Interviewer: Which surface of the target does this binder cover?

Designer: A largely helical patch on a putative pterin-4-alpha-carbinolamine dehydratase from Streptomyces. It runs from a phenylalanine, across several small side chains, to a polar end with glutamine and glutamate. The 92-residue minibinder covers it with helices 1 and 4.

Interviewer: The target sequence is: MPSAPLSQKEIEDRLRELPGWAFEDDRIIRTYRLATHFAASALVAHIACLQQELDHHSDLTLGYNTVRLSVHTHDAGGVVTEKDFELAERVASLAPSHGAS

The starting binder is: DNYAEEFEIFFNAVTQYANEDPEVQKIMKSIRSAIKELKNLPKDKQEAAIQKIIELIYEYAKLLIKQNPEAEPFEKSFKLIADDMLERMKNQ

Computed backbone of the complex, before any changes:
């Protein structure tokens, strides 16, 4: 079931628990840095699998040593919902295992 | 719960690092075949097929790491994915 749009206050409150994540242009954004290109690629592969598990996807960008997520819910005109935070929280919990900062 | 697609996504991501070693190529074909077979199984028969694919992907990762130790993050990533997948199957 799609979640309802979150208010800016709700988003800001939730972001306090997600270091490095930010709210920009009706999206929540995180860029992770990794030690090597292989490590960045492994994180992308893991996040891609997680997105399939959750049936919720982001704009996921692999740089040489970086991984950037830009997350929003398409069906509400590109606004942030609880589904976006579910994904962000899961990514944040798995990122340390990859050595991502 | 489309485990075959999760395997496909992970496998496709790591195949870009595959090499021409015949042993590597043989295990890759076995993985593709096993994923295809999983897609056609009823849910009550999927657990054994999933465990077989997990074993094959570990074998593949070990071959890649033997040839390029910098590939070790893929095995670590796969272990996290596989452990979560097996846990989800028990809670279905």
């Amino acid at each position: 079931m799609p979640s309802a749009p979150l208010s800016q206050k709700e988003i800001e409150d939730r972001l306090r628990e997600l270091p490095g994540w930010a709210f920009e242009d009706d999206r929540i954004i995180r860029t992770y840095r990794l030690a090597t290109h292989f490590a960045a690629s492994a994180l992308v592969a893991h996040i891609a699998c997680l997105q399939q598990e959750l049936d919720h996807h982001s704009d996921l960008t692999l740089g040489y040593n970086t991984v950037r997520l830009s997350v929003h819910t398409h069906d509400a005109g590109g606004v942030v919902t609880e589904k976006d935070f579910e994904l962000a929280e899961r990514v944040a919990s798995l990122a340390p295992s990859h050595g991502a900062s | 719960d489309n485990y075959a697609e999760e395997f496909e996504i992970f496998f496709n991501a790591v195949t870009q690092y595959a090499n021409e070693d015949p042993e590597v190529q043989k295990i890759m074909k076995s993985i593709r075949s096993a994923i295809k077979e999983l897609k056609n199984l009823p849910k009550d028969k999927q657990e054994a097929a999933i465990q077989k694919i997990i074993e094959l992907i570990y074998e593949y990762a070990k071959l890649l790491i033997k040839q390029n130790p910098e590939a070790e993050p893929f095995e670590k990533s796969f272990k996290l994915i596989a452990d979560d997948m097996l846990e989800r199957m028990k809670n279905q």

How is each mutation judged?

Designer: Each step compares a binder mutation with the best design so far. All structures and effects on binding come from computational predictions, not measurements.

Interviewer: Binder Ala71 rests against target Phe38. Does p.Ala71Leu improve, impair or maintain binding?

Designer: It likely impairs it. No reliable bound arrangement emerges, perhaps because leucine needs more room than the ring allows.

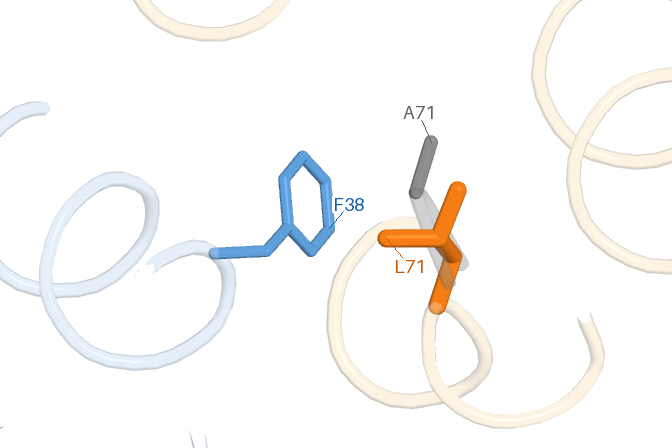
Binder p.Ala71Leu beside target Phe38, with the old side chain gray, the new one orange and the target blue. The close-ups each come from a single predicted structure, whose polar contacts are dashed; the description keeps to bonds found in a majority of the models.

Interviewer: Binder Ile9 touches target Ala48, Cys49 and Gln52. Is p.Ile9Leu worth pursuing?

Designer: No, it is predicted to bind worse, and its placement becomes uncertain. The two residues are the same size, so isoleucine's branching may be what fits.

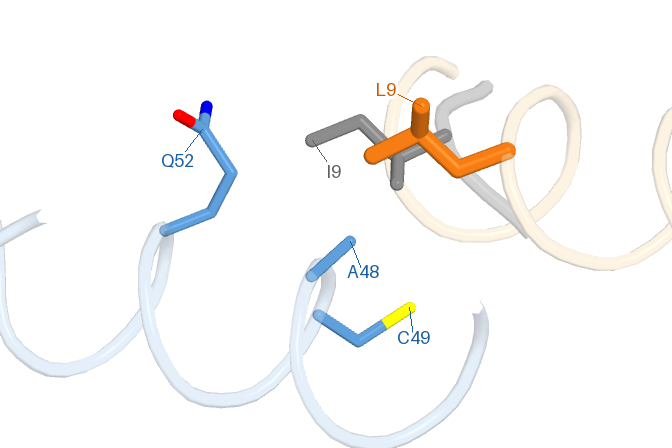
Binder p.Ile9Leu with target Ala48, Cys49 and Gln52.

Interviewer: Binder Ala13, in helix 1, meets target Ala45. Can I order p.Ala13Ile without worrying about losing binding?

Designer: Yes, predicted binding improves greatly, and the mutation is carried forward. Isoleucine still meets Ala45, and binder Tyr17 gains a hydrogen bond to target His37. The larger hydrophobic group probably fills space over the small target alanine.

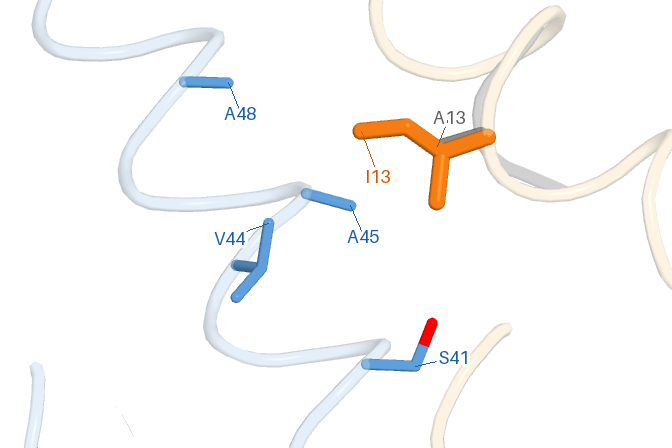
Binder p.Ala13Ile with target Ser41, Val44, Ala45 and Ala48.

Interviewer: Binder Pro73, in helix 4, lies against target Phe38 and Ala39. Does p.Pro73Tyr leave affinity intact?

Designer: No, predicted affinity drops sharply, and the binder cannot be placed with confidence. Proline's compact, rigid ring may suit this spot better than a bulky aromatic.

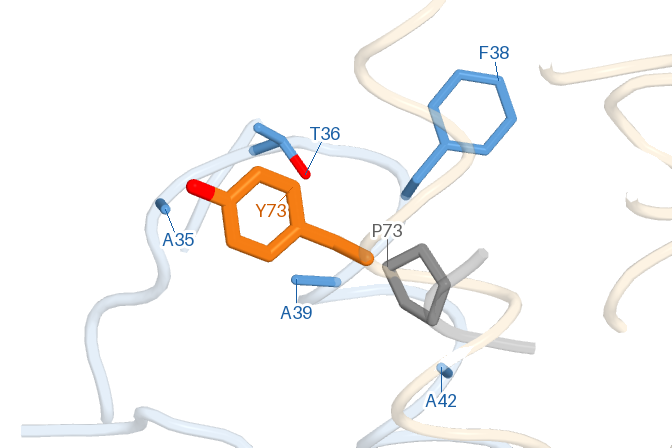
Binder p.Pro73Tyr with target residues including Phe38 and Ala39.

Interviewer: Binder Glu70 also touches target Phe38. Is p.Glu70Ile worth synthesizing for tighter binding?

Designer: No, it is expected to bind far worse. There is no dependable complex to inspect, but a side chain that branches next to the backbone may unsettle this part of helix 4.

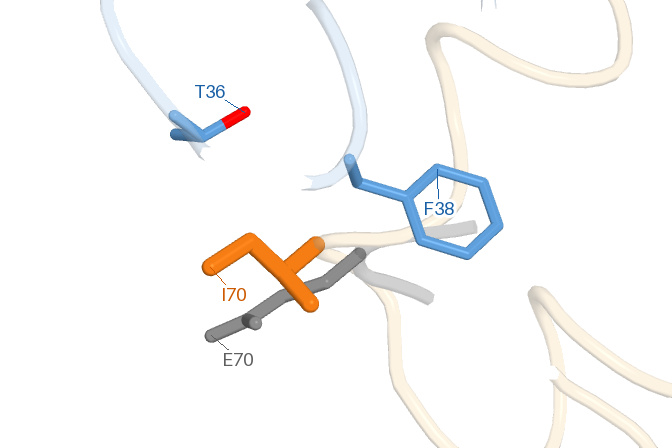
Binder p.Glu70Ile with target Thr36 and Phe38.

Interviewer: Binder Glu6 now contacts target Gln52 and Glu53. Would p.Glu6Gln hurt the grip?

Designer: No, the modelled grip improves, so it joins Ile13 in the best design so far. Glutamine keeps both contacts and plausibly relieves repulsion from Glu53. Binder Asn2 now touches target Gln52 and hydrogen-bonds to its backbone, while hydrogen bonds from binder Glu5 to target Gln52 and binder Lys76 to the target Ser97 backbone disappear.

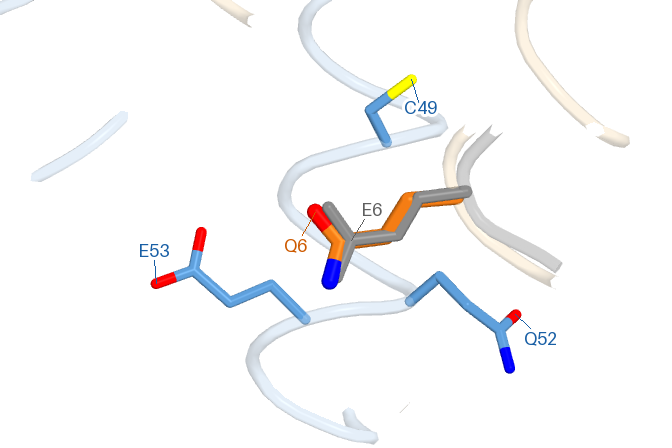
Binder p.Glu6Gln with target Cys49, Gln52 and Glu53.

Interviewer: Binder Asn68, in a loop, just grazes target Phe38. What is your estimate for p.Asn68Tyr?

Designer: It likely impairs binding. Tyrosine finds no lasting contact, and binder Tyr17 stops resting on target His37. The loop may not hold the new ring where it could stack.

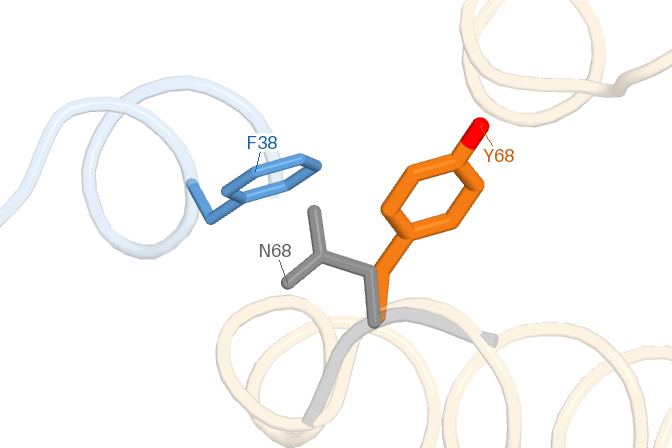
Binder p.Asn68Tyr with target Phe38.

Interviewer: Back at binder Pro73, against target Phe38 and Ala39, is p.Pro73Glu worth pursuing?

Designer: No, predicted binding is much worse. Glutamate keeps Ala39 but loses Phe38, and new contacts from binder Ser77 and Leu80 to target His98 apparently fail to compensate. Both replacements suggest that proline's shape matters.

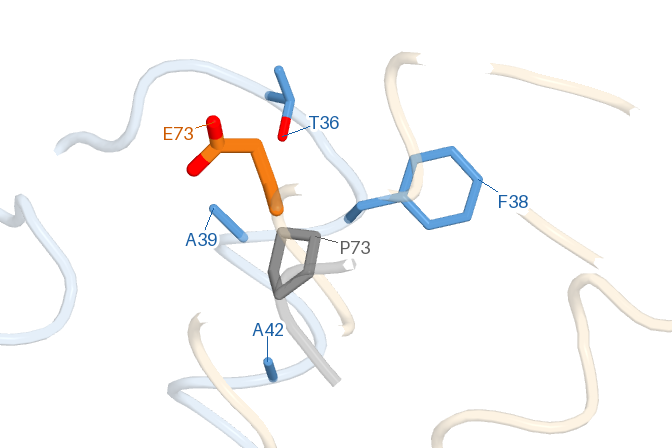
Binder p.Pro73Glu with target Thr36, Phe38, Ala39 and Ala42.

Interviewer: Binder Arg88, in helix 4, leans on target Glu53 and forms a salt bridge with it. Can I safely order p.Arg88His?

Designer: No, binding is expected to drop. Histidine makes no consistent target contact, probably because it is shorter and mostly uncharged.

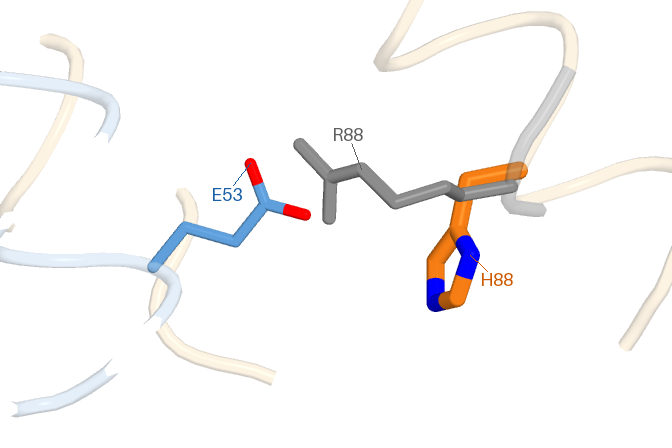
Binder p.Arg88His with target Glu53.

Interviewer: Binder Gln6 touches target Gln52 and Glu53. Does p.Gln6Ser preserve affinity?

Designer: No, computed affinity falls steeply. Serine touches target Cys49 instead, while binder Phe10 loses that residue and other helix 1 contacts shift. Neutrality alone seems insufficient without glutamine's reach.

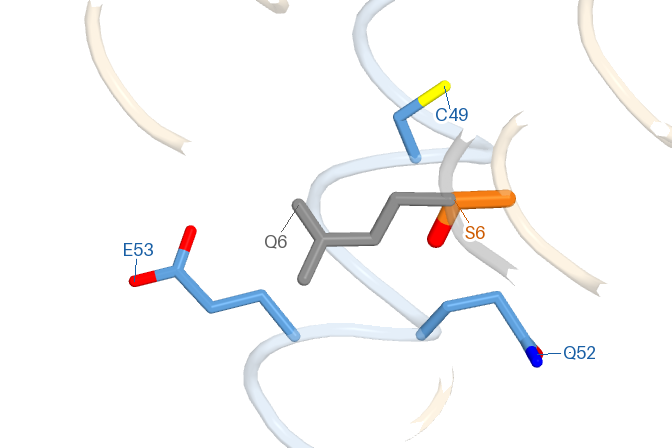
Binder p.Gln6Ser with target Cys49, Gln52 and Glu53.

Interviewer: Binder Glu5 sits against target Gln52. Is p.Glu5Asp worth making for tighter binding?

Designer: Probably not; predicted binding is about the same, so glutamate stays. The shorter aspartate only brushes Gln52, suggesting that this contact contributes little.

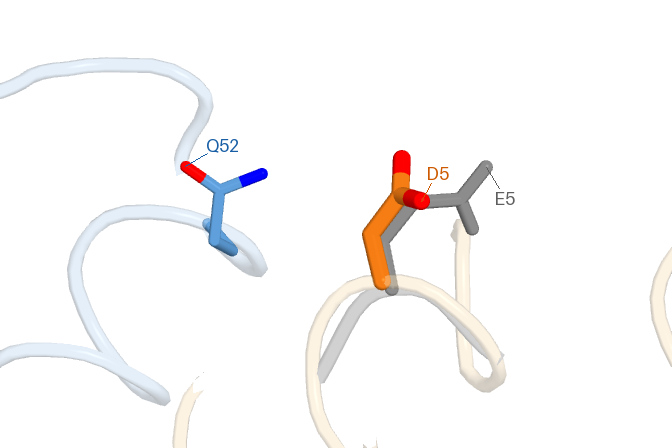
Binder p.Glu5Asp with target Gln52.

Interviewer: Binder Ala61, in helix 3, has no stable contact with the target. Would p.Ala61Leu weaken the grip?

Designer: No, it is predicted to strengthen it, and the mutation is kept. Leucine also stays off the target, and binder Tyr17 loses its contacts with target His37, so the contacts don't explain the gain. Better packing within the binder is one possibility.

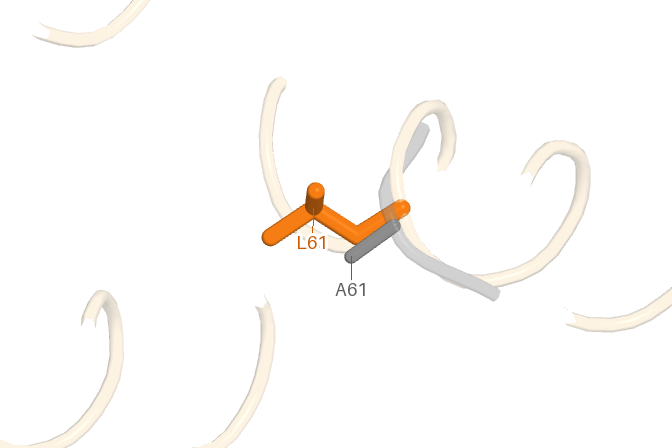
Binder p.Ala61Leu, with no target residue close enough to be drawn.

Interviewer: Binder Ser77 touches target Ala42 and hydrogen-bonds to its backbone. Does p.Ser77Leu improve, impair or maintain binding?

Designer: It likely impairs it severely, leaving no trustworthy bound arrangement. Leucine lacks the hydroxyl for that bond and may crowd a close approach between helices.

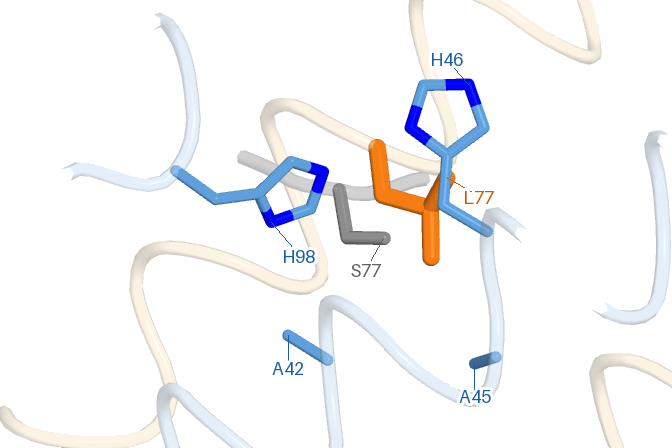
Binder p.Ser77Leu with target Ala42, Ala45, His46 and His98.

Interviewer: Returning to binder Glu70 on target Phe38, is p.Glu70Val worth pursuing?

Designer: No, modelled binding is far worse. Valine still touches Phe38, but binder Asn68 no longer does, and binder Tyr17 loses its hydrogen bond to target Ser41. As with isoleucine, either branching or the lost charge could be responsible.

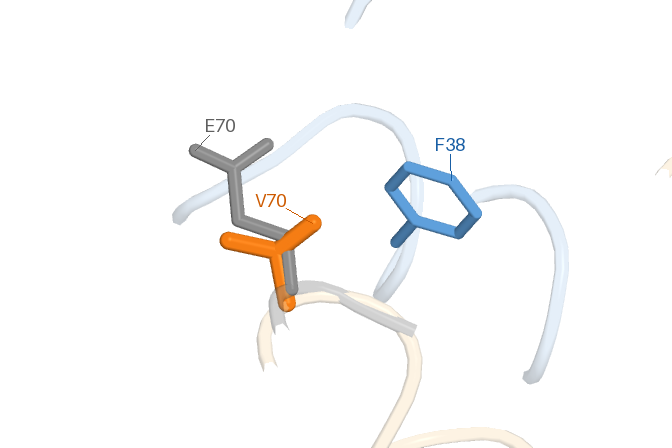
Binder p.Glu70Val with target Phe38.

Interviewer: Binder Arg88 still pairs with target Glu53. Can I order p.Arg88Lys without losing binding?

Designer: Yes, binding is expected to hold steady, though arginine is retained. Lysine keeps the salt bridge while sitting near the like charge of target Arg90. Alongside the histidine result, this suggests that a long, positive side chain is what counts.

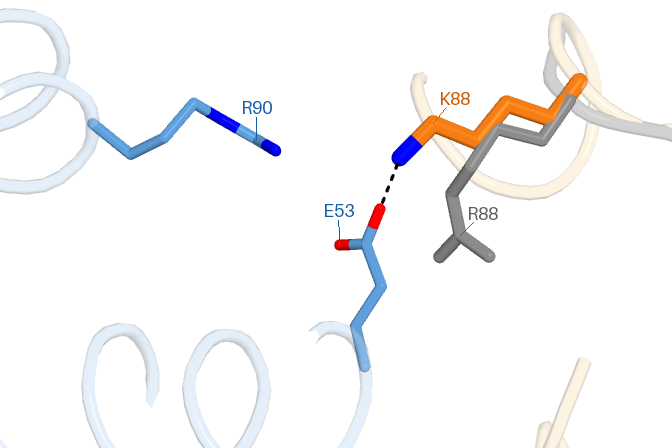
Binder p.Arg88Lys with target Glu53 and Arg90.

Interviewer: Binder Asp84, in helix 4, lies near target Glu53, which is also negative. Does p.Asp84Trp leave affinity intact?

Designer: No, predicted affinity drops greatly. Yet tryptophan hydrogen-bonds to target Glu53 and lies against both it and target Arg90. These contacts don't account for the loss.

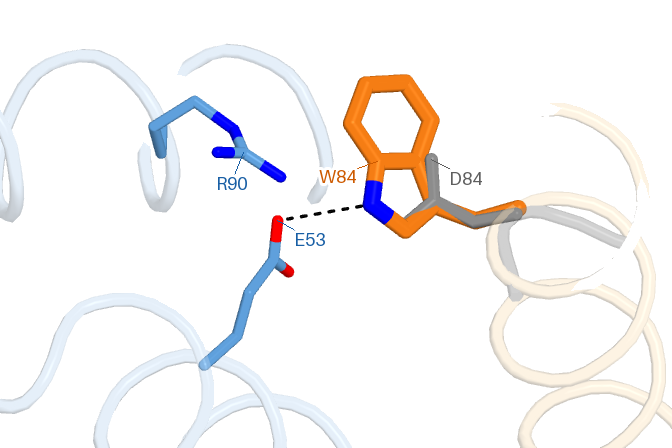
Binder p.Asp84Trp with target Glu53 and Arg90.

Interviewer: Binder Asn2, in a loop, touches target Gln52 and hydrogen-bonds to its backbone. Is p.Asn2Tyr worth synthesizing for tighter binding?

Designer: Probably not; computed binding is essentially unchanged, so asparagine stays. Tyrosine lies on target Glu53 instead, and binder Gln6 shifts from target Gln52 and Glu53 to Cys49. The gains and losses may cancel.

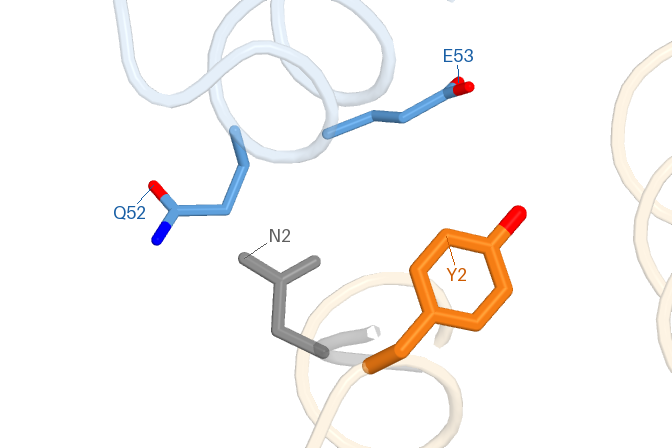
Binder p.Asn2Tyr with target Gln52 and Glu53.

Interviewer: Which design is best overall?

Designer: The one carrying p.Glu6Gln/p.Ala13Ile/p.Ala61Leu. It is predicted to bind far better than the start, with a confidently modelled interface.

Its sequence is: DNYAEQFEIFFNIVTQYANEDPEVQKIMKSIRSAIKELKNLPKDKQEAAIQKIIELIYEYLKLLIKQNPEAEPFEKSFKLIADDMLERMKNQ

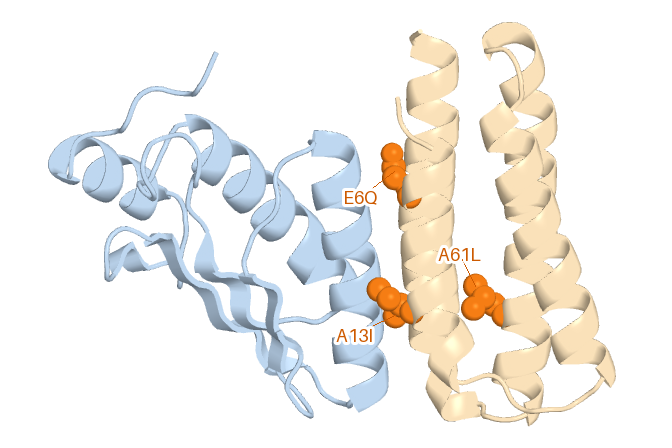
The whole final complex, with the target pale blue, the binder pale orange and the side chains of p.Glu6Gln/p.Ala13Ile/p.Ala61Leu as orange spheres.

Interviewer: What does this target want from a binder?

Designer: The predictions favor hydrophobic side chains over the middle of the patch, especially binder Ile13 on target Ala45 and binder Ile9 on target Ala48. Binder Phe10, Tyr17, Phe74, Leu80 and Ile81 also line the interface, though no step tests them. Away from the target, leucine is preferred to alanine at binder position 61.

Near target Gln52 and Glu53, they favor a long, neutral, polar residue at binder position 6 and arginine or lysine at 88. Around target Phe38 and Ala42, they favor keeping binder Glu70 and the compact Ala71, Pro73 and Ser77, with serine's hydrogen bond to the target backbone.

On the binder, they argue against enlarging those compact residues, putting valine or isoleucine at 70, swapping Ile9 for leucine, using serine at 6 or histidine at 88, and adding large aromatics at 68 or 84.